Target, an Lrp/AsnC family transcriptional regulator from Hyphomicrobiales: MTPDEKDREILTILREDARISAKALAARVGLARSSLRDRIARLEKSGIIRGYRADIADASNAAVACLLVKLKQTPSPQVIKRLERLPEVKRCLSLAGEIDLLIDIAAESLARLNQIRDEISHFPEVAETTTAVVLRQEI

Starting design, a 71-residue minibinder: DKADEEIVQFLKDELKANFPDFDVKVLKIGGNLIVVSFKYIDPKDYDSDRDIELMEFAFEAYQSYIKRINQ

Modelled complex:
């Protein structure tokens, strides 16, 4: 399913304000409310809208790091499956070049952060890790 | 900013002196982030206790420096 121009307009607005009323959104994109409802339902069913989530601030004491990982072989889909089981892993990006993965980690403490880093370093698919721990807090 | 450059250089010096078994970099990213990047020079020296020592040392050195300059 490919979004048309109205679909893209809806998506742009929802990305900025997912709590916009159906009335206001329909008015902004120039659609009847029923047409808007049908388009949003289709976008949700097709997986173009993957869901709605709150953007919540991290705890003030969170320990944050990024791991730069070289893999023994690429692609290694088992590594992604292993990472999905770790709730402290917030994002994983596959990279082109010398580094194969960039892994964002947030944990409740340094000790927990190190446990996660150590576990990832021992994955059989991992050849090398570089850890970048964040020292400055924004507050 | 000058204070951030001083903190970065302080951390570089302290980490290189105390953790010569690691390739350590201290980076200022944007205006707000100070990051310590590390890996073993020889991967055979891997020891997770050593990794946590480095991270704890870096945090303690940073906090101590900040406390000192704010007095």
């Amino acid at each position: 399913m490919t979004p048309d121009e109205k679909d893209r307009e809806i998506l742009t607005i929802l990305r900025e304000d997912a709590r916009i009323s159906a009335k206001a959104l329909a008015a902004r994109v120039g659609l009847a409310r029923s047409s808007l409802r049908d388009r949003i339902a289709r976008l949700e069913k097709s997986g173009i809208i993957r869901g709605y989530r709150a953007d919540i601030a991290d705890a003030s004491n969170a320990a944050v790091a990024c791991l730069l990982v070289k893999l023994k072989q690429t692609p290694s889909p088992q590594v992604i499956k292993r990472l999905e089981r770790l709730p402290e892993v917030k994002r994983c990006l596959s990279l082109a070049g010398e580094i194969d993965l960039l892994i964002d980690i947030a944990a409740e403490s340094l000790a927990r952060l190190n446990q996660i880093r150590d576990e990832i370093s021992h994955f059989p698919e991992v050849a090398e890790t570089t850890t970048a721990v964040v020292l400055r807090q924004e507050i | 900013d000058k204070a951030d450059e001083e903190i970065v250089q302080f951390l570089k010096d302290e980490l290189k002196a105390n953790f010569p078994d690691f390739d350590v970099k201290v980076l200022k990213i944007g205006g707000n982030l100070i990051v310590v990047s590390f890996k073993y020079i020889d991967p055979k020296d891997y020891d997770s206790d050593r990794d946590i020592e480095l991270m704890e040392f870096a945090f303690e050195a940073y906090q101590s420096y900040i406390k000192r300059i704010n007095q």

The site combined a target strand, Glu128 to Gln137, with a helical stretch, Leu110 to His122. The binder's second strand paired with the target strand through backbone hydrogen bonds. Its second helix covered the target's nonpolar Leu110, Val133 and Leu135, while the start of that helix and the preceding loop met the target's polar Asn114, Arg117 and Asp118.

All structures and binding outcomes here were computational predictions, not measurements. Mutations were always in the binder, and any residue numbered above 71 is the target's.

## Mutant 1: D4I, F38S, E56L

Together, D4I, F38S and E56L were predicted to be strongly deleterious. Binder Asp4, in the first helix, had formed a salt bridge with Arg136, strand residue Phe38 had paired with and rested against Thr131, and Glu56 had only grazed Leu110. The mutant could not be placed reliably, perhaps because both a charge pair and an aromatic ring were removed.

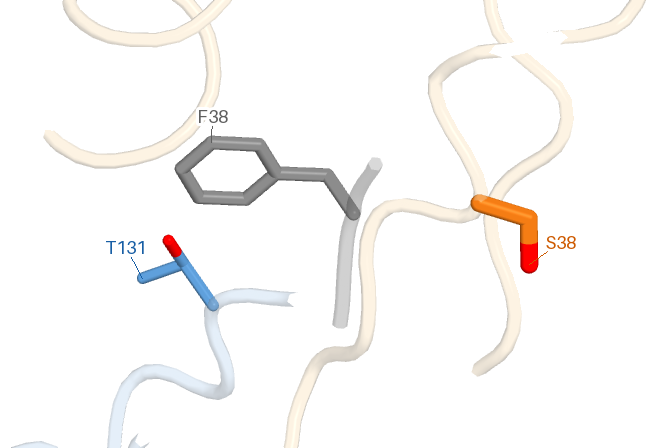
F38S beside target Thr131, with the old side chain gray, the new one orange and target residues blue. Only one of the repeated predictions is pictured each time, with dashes for its possible hydrogen bonds; a bond that most other predictions lack is treated as absent in the text.

## Mutant 2: F38L, A58I

F38L with A58I was predicted to be deleterious. Binder Phe38 had lain against Thr131, and Ala58, in the second helix, against Leu135. No dependable pose emerged, so the smaller strand residue and the bulkier helix residue both remained possible causes.

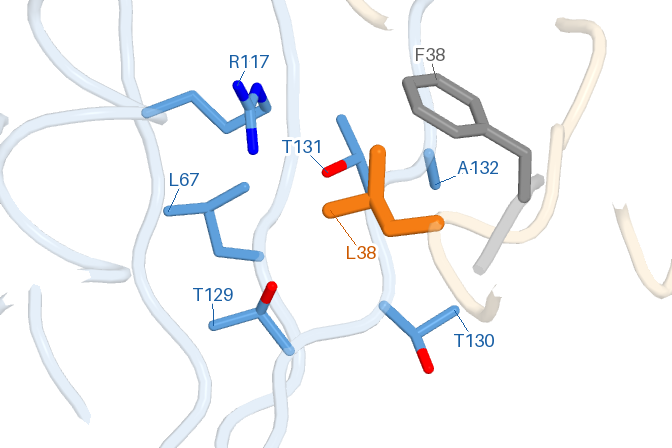
F38L laid onto the earlier pose, near target Thr130, Thr131 and Ala132.

## Mutant 3: V36I, M55S

The prediction for V36I and M55S was strongly deleterious. Binder Val36 had paired with Val133, while Met55 reached from the helix to Leu110, Asn114 and Val133. The new binding mode was uncertain, but a short, polar serine would probably leave that largely nonpolar patch uncovered.

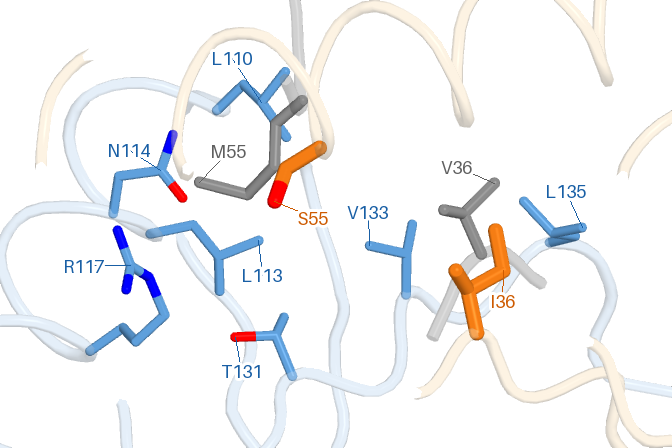
V36I and M55S with target Leu110, Asn114, Val133 and Leu135.

## Mutant 4: Y46F, D51S

Y46F plus D51S was predicted to be neutral, and the starting design was retained. In the binder loop, Phe46 lost the tyrosine's hydrogen bonds to Arg117 and Asp118 but lay against both, and against Ser121 and His122. Binder Ser51 replaced a salt bridge to Arg117 with a hydrogen bond. Ring packing and a neutral polar contact apparently sufficed.

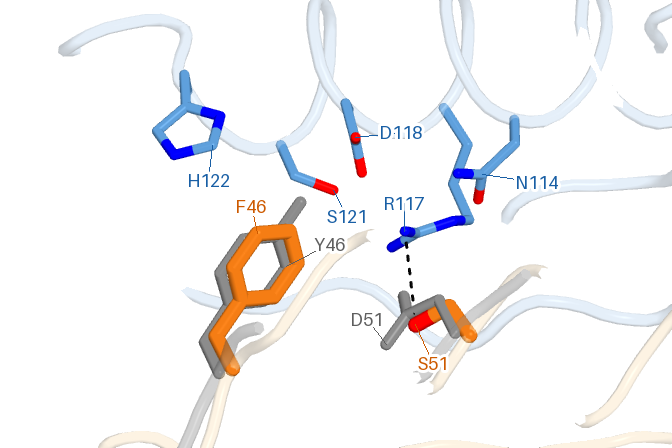
Y46F and D51S with target Arg117, Asp118, Ser121 and His122.

## Mutant 5: S37T, A58Q

Combining S37T and A58Q was predicted to be deleterious. Binder Ser37 had only brushed Thr130 through Ala132, and Ala58 had touched Leu135. A larger, polar glutamine may have suited that leucine poorly, though there was no reliable pose to confirm this.

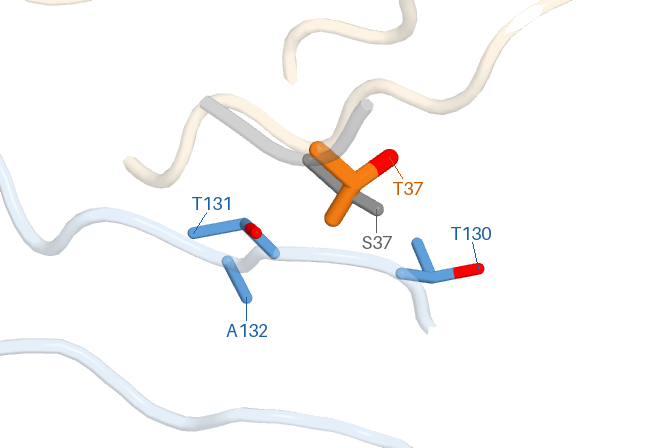
S37T opposite target Thr130, Thr131 and Ala132.

## Mutant 6: D51Y, I52R, F59D

D51Y, I52R and F59D, all in the second helix, were predicted to be strongly deleterious. Binder Asp51 had formed a salt bridge with Arg117, Ile52 had met Ala111 and Asn114, and Phe59 had covered Leu110, Val133 and Leu135. The mutant's placement was unresolved. Putting charges where nonpolar side chains had packed was a plausible cost.

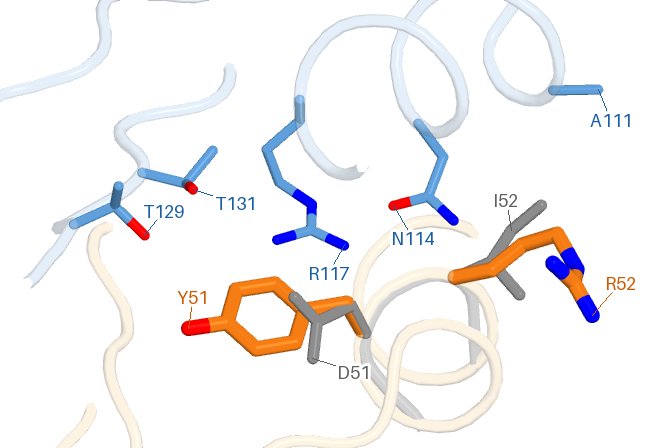
D51Y and I52R laid onto the earlier pose, near target Ala111, Asn114 and Arg117.

## Mutant 7: I34M, S48D

A deleterious effect was predicted for I34M with S48D. Binder Ile34 had paired with Leu135 and leaned on it and Arg136, while Ser48 had made a backbone hydrogen bond with Asn114. Without a trustworthy pose, the contacts did not explain the result.

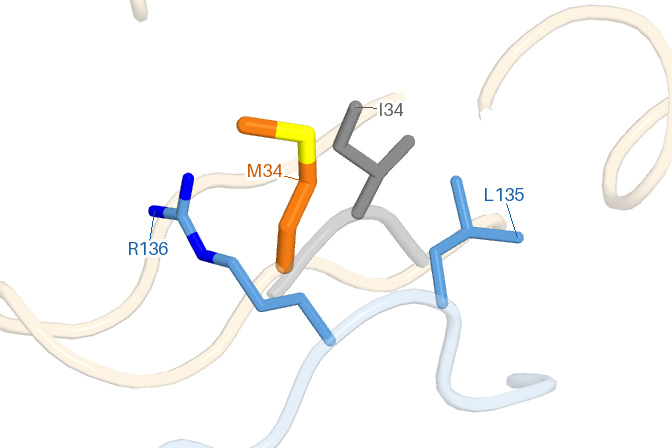
I34M beside target Leu135 and Arg136.

## Mutant 8: I34L, V35M

I34L and V35M, neighbors in the binder strand, were predicted to be strongly beneficial. Leu34 kept the isoleucine's contacts and added a backbone hydrogen bond with Arg136, and Met35 covered Ala132 and Val134 as valine had. Binder Leu33 gained packing against Val134, while Asn32 lost its packing against Glu138. Longer strand pairing may explain the gain, although neither mutation was tested alone. Both were carried forward in the best design so far.

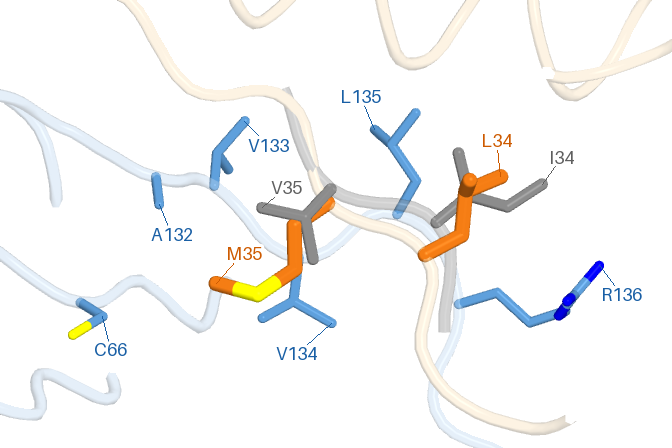
I34L and V35M along target Ala132 to Arg136.

## Mutant 9: L33I, Y46E

Against that new background, L33I with Y46E was predicted to be deleterious. Binder Ile33 only skimmed Val134 and Gln137, where leucine had packed. Glu46 made no lasting contact, whereas tyrosine had hydrogen-bonded to Arg117, Asp118 and Ser121. Binder Ser48 also lost a hydrogen bond to Arg117. Either mutation could have been responsible.

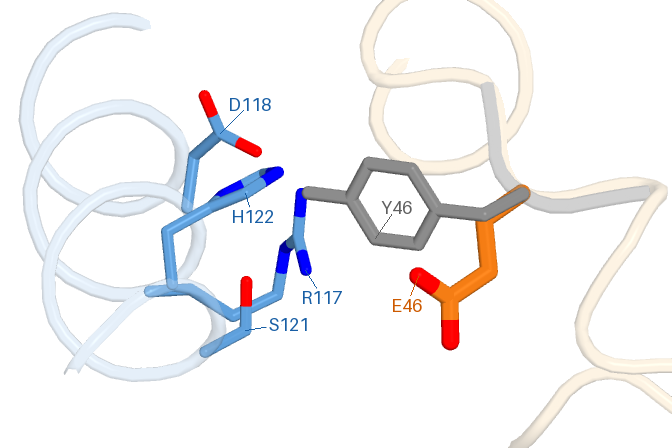
Y46E with target Arg117, Asp118, Ser121 and His122.

## Mutant 10: S37T, Y46E, I66M

The set S37T, Y46E and I66M was predicted to be strongly deleterious. In the binder, Thr37 touched Ala132 as serine had, and position 66 stayed off the interface. Glu46 again lost the tyrosine's contacts, Asn32 and Ser48 lost hydrogen bonds, and Asp51 came close to the like-charged Asp118. An acidic cluster without the ring probably suited this helix poorly.

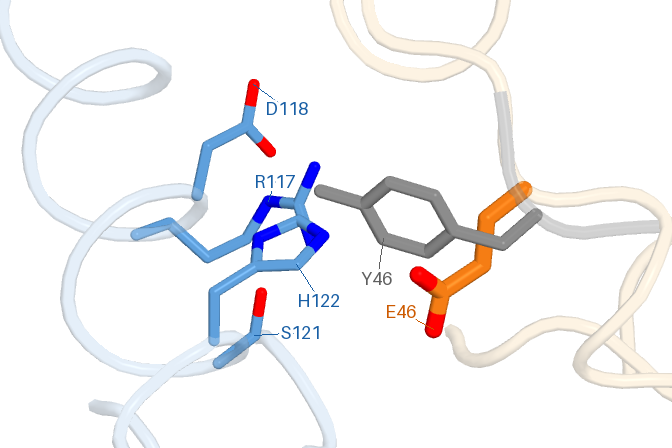
Y46E facing target Arg117, Asp118, Ser121 and His122.

## Mutant 11: L33R, F38M, Y46L

For L33R, F38M and Y46L, the predicted effect was strongly deleterious. Binder Leu33 had rested on Val134 and Gln137, Phe38 on Thr131, and Tyr46 on Arg117 and His122. No convincing complex was modelled, possibly because two rings were lost while a charge replaced a nonpolar contact.

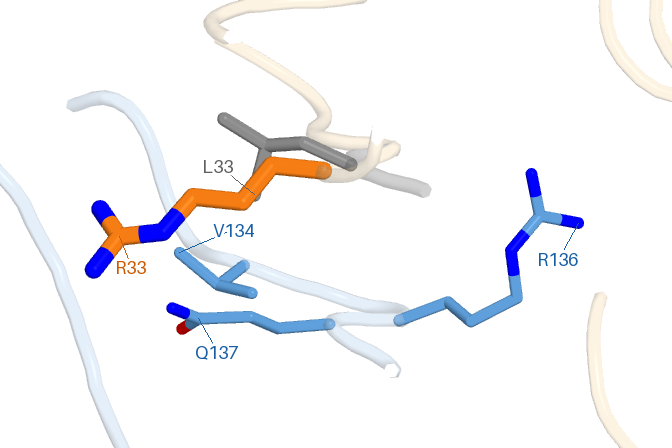
L33R laid onto the earlier pose, near target Val134, Arg136 and Gln137.

## Mutant 12: V8M, D51M

V8M with D51M was predicted to be beneficial. Binder position 8, in the first helix, had no stable target contact before or after. Met51 gave up the salt bridge but still lay against Arg117, whose long side chain offers a nonpolar surface. Among other shifts, binder Met35 reached target Cys66 and Phe38 reached Val133, while Asn32 lost its backbone bond with Glu138. These mixed changes gave no clear explanation. Both mutations joined the best design so far.

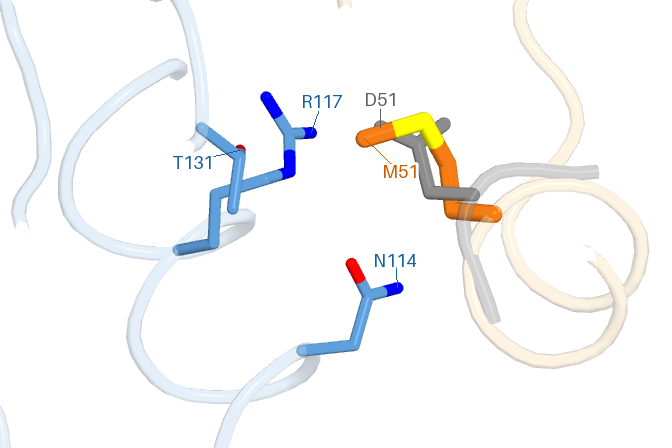
D51M with target Asn114, Arg117 and Thr131.

## Mutant 13: G31Y, I52Y, M55R

G31Y, I52Y and M55R were together predicted to be strongly deleterious. Binder loop position 31 still only grazed Arg136, and Tyr52 met Leu110 instead of Ala111 and Asn114. Arg55 kept Val133 and hydrogen-bonded to the backbone of target Val64, but lost methionine's contacts with Leu110 and Leu113. As with serine, a polar residue seemed ill suited to this patch.

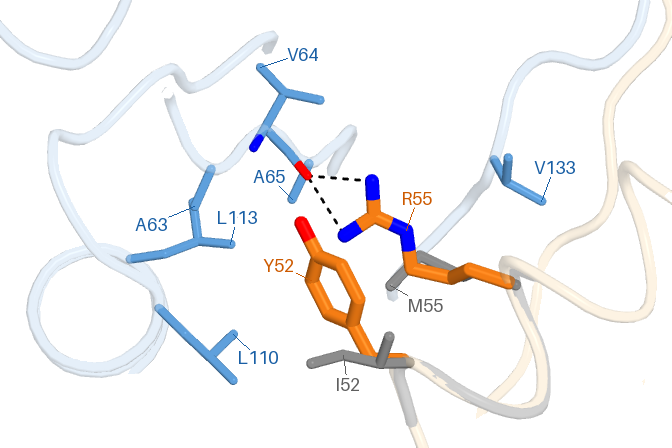
M55R and I52Y near target Val64, Leu110, Leu113 and Val133, with the old binder laid onto the new pose.

## Mutant 14: F38Y, Y46L, A58I

A strongly deleterious effect was predicted for F38Y, Y46L and A58I. Binder Tyr38 preserved the contacts with Thr131 and Val133, and Ile58 gained packing against Val133 and Leu135. Leu46, however, lost the tyrosine's hold on Asn114, Arg117 and Asp118, and binder Tyr62 came away from Arg136. The missing ring at position 46 was a likely contributor, though it was not isolated.

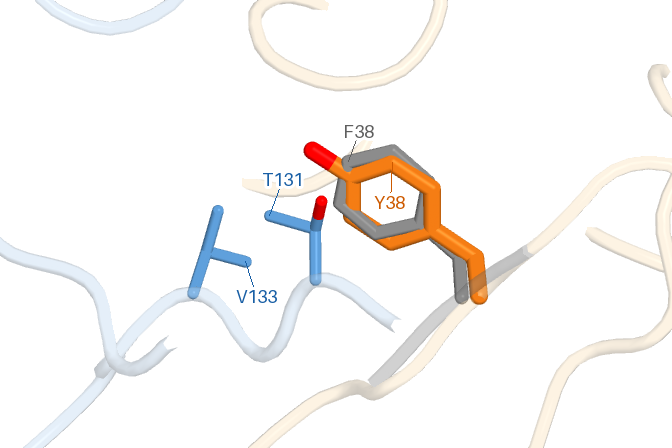
F38Y beside target Thr131 and Val133.

## Mutant 15: Y46E, F59V, Y62E

Y46E, F59V and Y62E were predicted to be deleterious. Binder Glu46 only brushed Arg117 and Ser121. In the second helix, Val59 kept Leu110 but lost Val133 and Leu135, and Glu62 kept Leu135 but lost Arg136. Each replacement touched less of the target than its aromatic predecessor, and hydrogen bonds gained elsewhere apparently did not compensate.

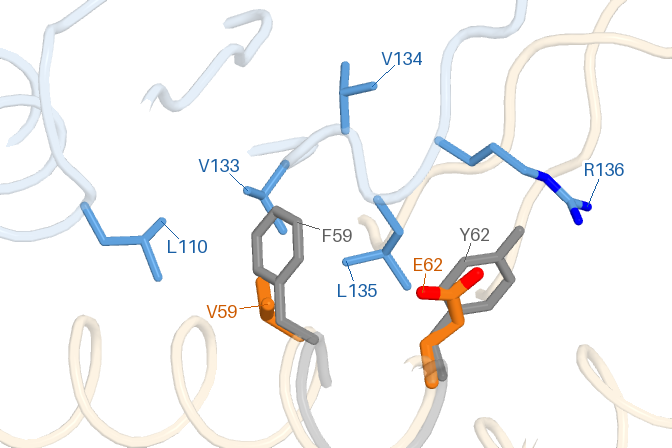
F59V and Y62E with target Leu110, Val133, Leu135 and Arg136.

## Mutant 16: N32K, I52L, L54F

The combination of N32K, I52L and L54F was predicted to be beneficial. Binder Lys32 lay against Ile139, where asparagine had met Glu138. Leu52 kept Ala111 and Asn114 and added Leu110, while position 54 stayed off the interface. Binder Tyr46 regained His122, and Ser48 its hydrogen bond to Arg117. Wider nonpolar coverage may have helped, as may leucine's greater preference for helices. All three mutations were carried forward.

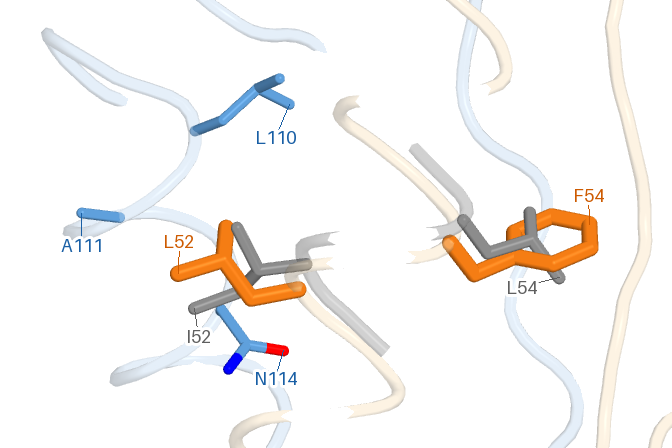
I52L and L54F with target Leu110, Ala111 and Asn114.

## Mutant 17: G30N, Y46R, M51D

Relative to the best design so far, G30N, Y46R and M51D were predicted to be deleterious. Binder loop position 30 made no lasting contact either way. Asp51 restored the salt bridge to Arg117, but Arg46 merely skimmed Ser121, losing the tyrosine's contacts with Arg117, Asp118 and His122. The charge pair seemingly could not make up for the ring.

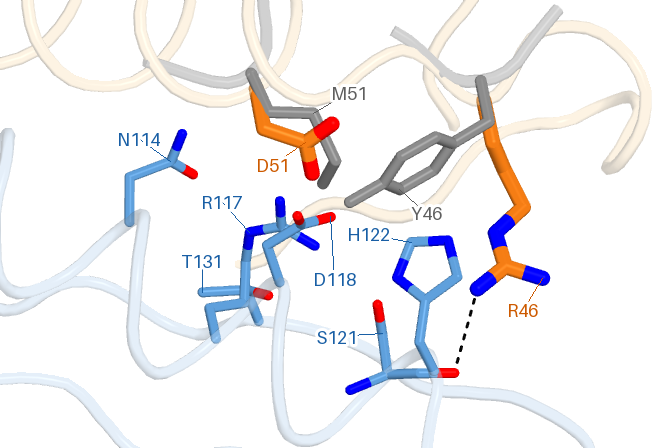
Y46R and M51D with target Arg117, Asp118, Ser121 and His122.

## Mutant 18: L11V, E56V

L11V with E56V was predicted to be neutral, and neither was kept. In the binder's first helix, the shorter Val11 only grazed Leu135, where leucine had packed, and position 56 remained at the fringe of Leu110. Binder Lys32 gained a backbone hydrogen bond with Arg136. Both mutated positions appeared peripheral.

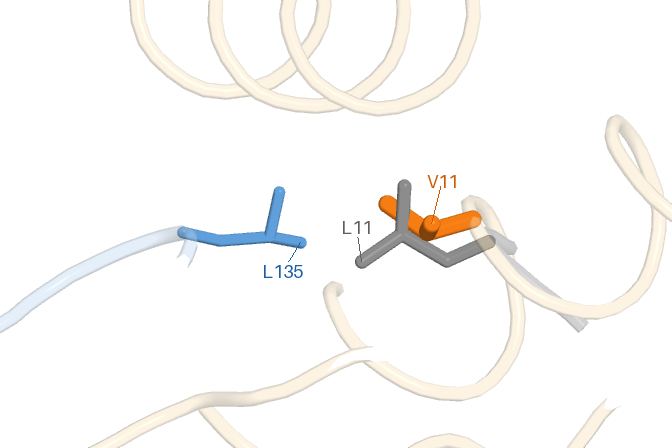
L11V beside target Leu135.

## The final design and what the predictions favored

Mutant 16 was the best design overall. Its mutations relative to the start, V8M, N32K, I34L, V35M, D51M, I52L and L54F, were together predicted to be strongly beneficial, and its interface was modelled with confidence.

Final sequence: DKADEEIMQFLKDELKANFPDFDVKVLKIGGKLLMVSFKYIDPKDYDSDRMLEFMEFAFEAYQSYIKRINQ

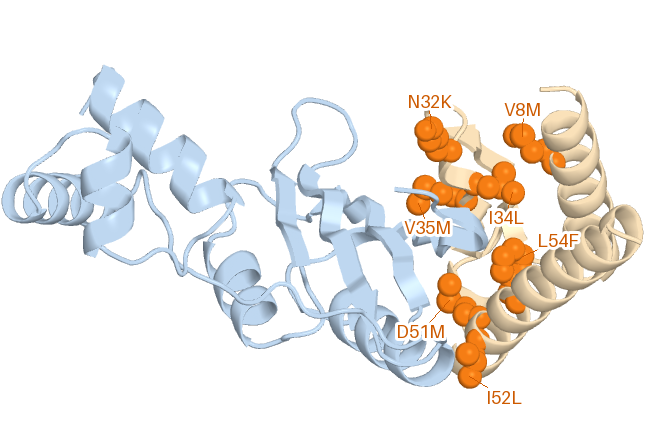
The final complex, with the target pale blue, the binder pale orange and side chains that differ from the start as orange spheres.

The predictions favored a binder strand whose positions 34, 36 and 38 paired with the target backbone from Thr131 to Arg136. Nonpolar side chains suited this strand: Leu33, Val36, Phe38 and the Leu34 and Met35 pair, which gave the largest predicted gain.

On the binder helix, they favored Leu52, Met55, Phe59 and Tyr62 across the target's Leu110, Val133 and Leu135. Position 51 did not need a salt bridge to Arg117, as methionine and serine were both accommodated. In the binder loop, they favored an aromatic ring at position 46 against Arg117 and His122, with the hydroxyl apparently optional.

The predictions argued against glutamate, leucine or arginine at binder position 46, polar or charged residues at 55, smaller residues at 38 or 59, and side chains larger than alanine at 58. Each was tested only alongside other mutations, so these remained inferred preferences.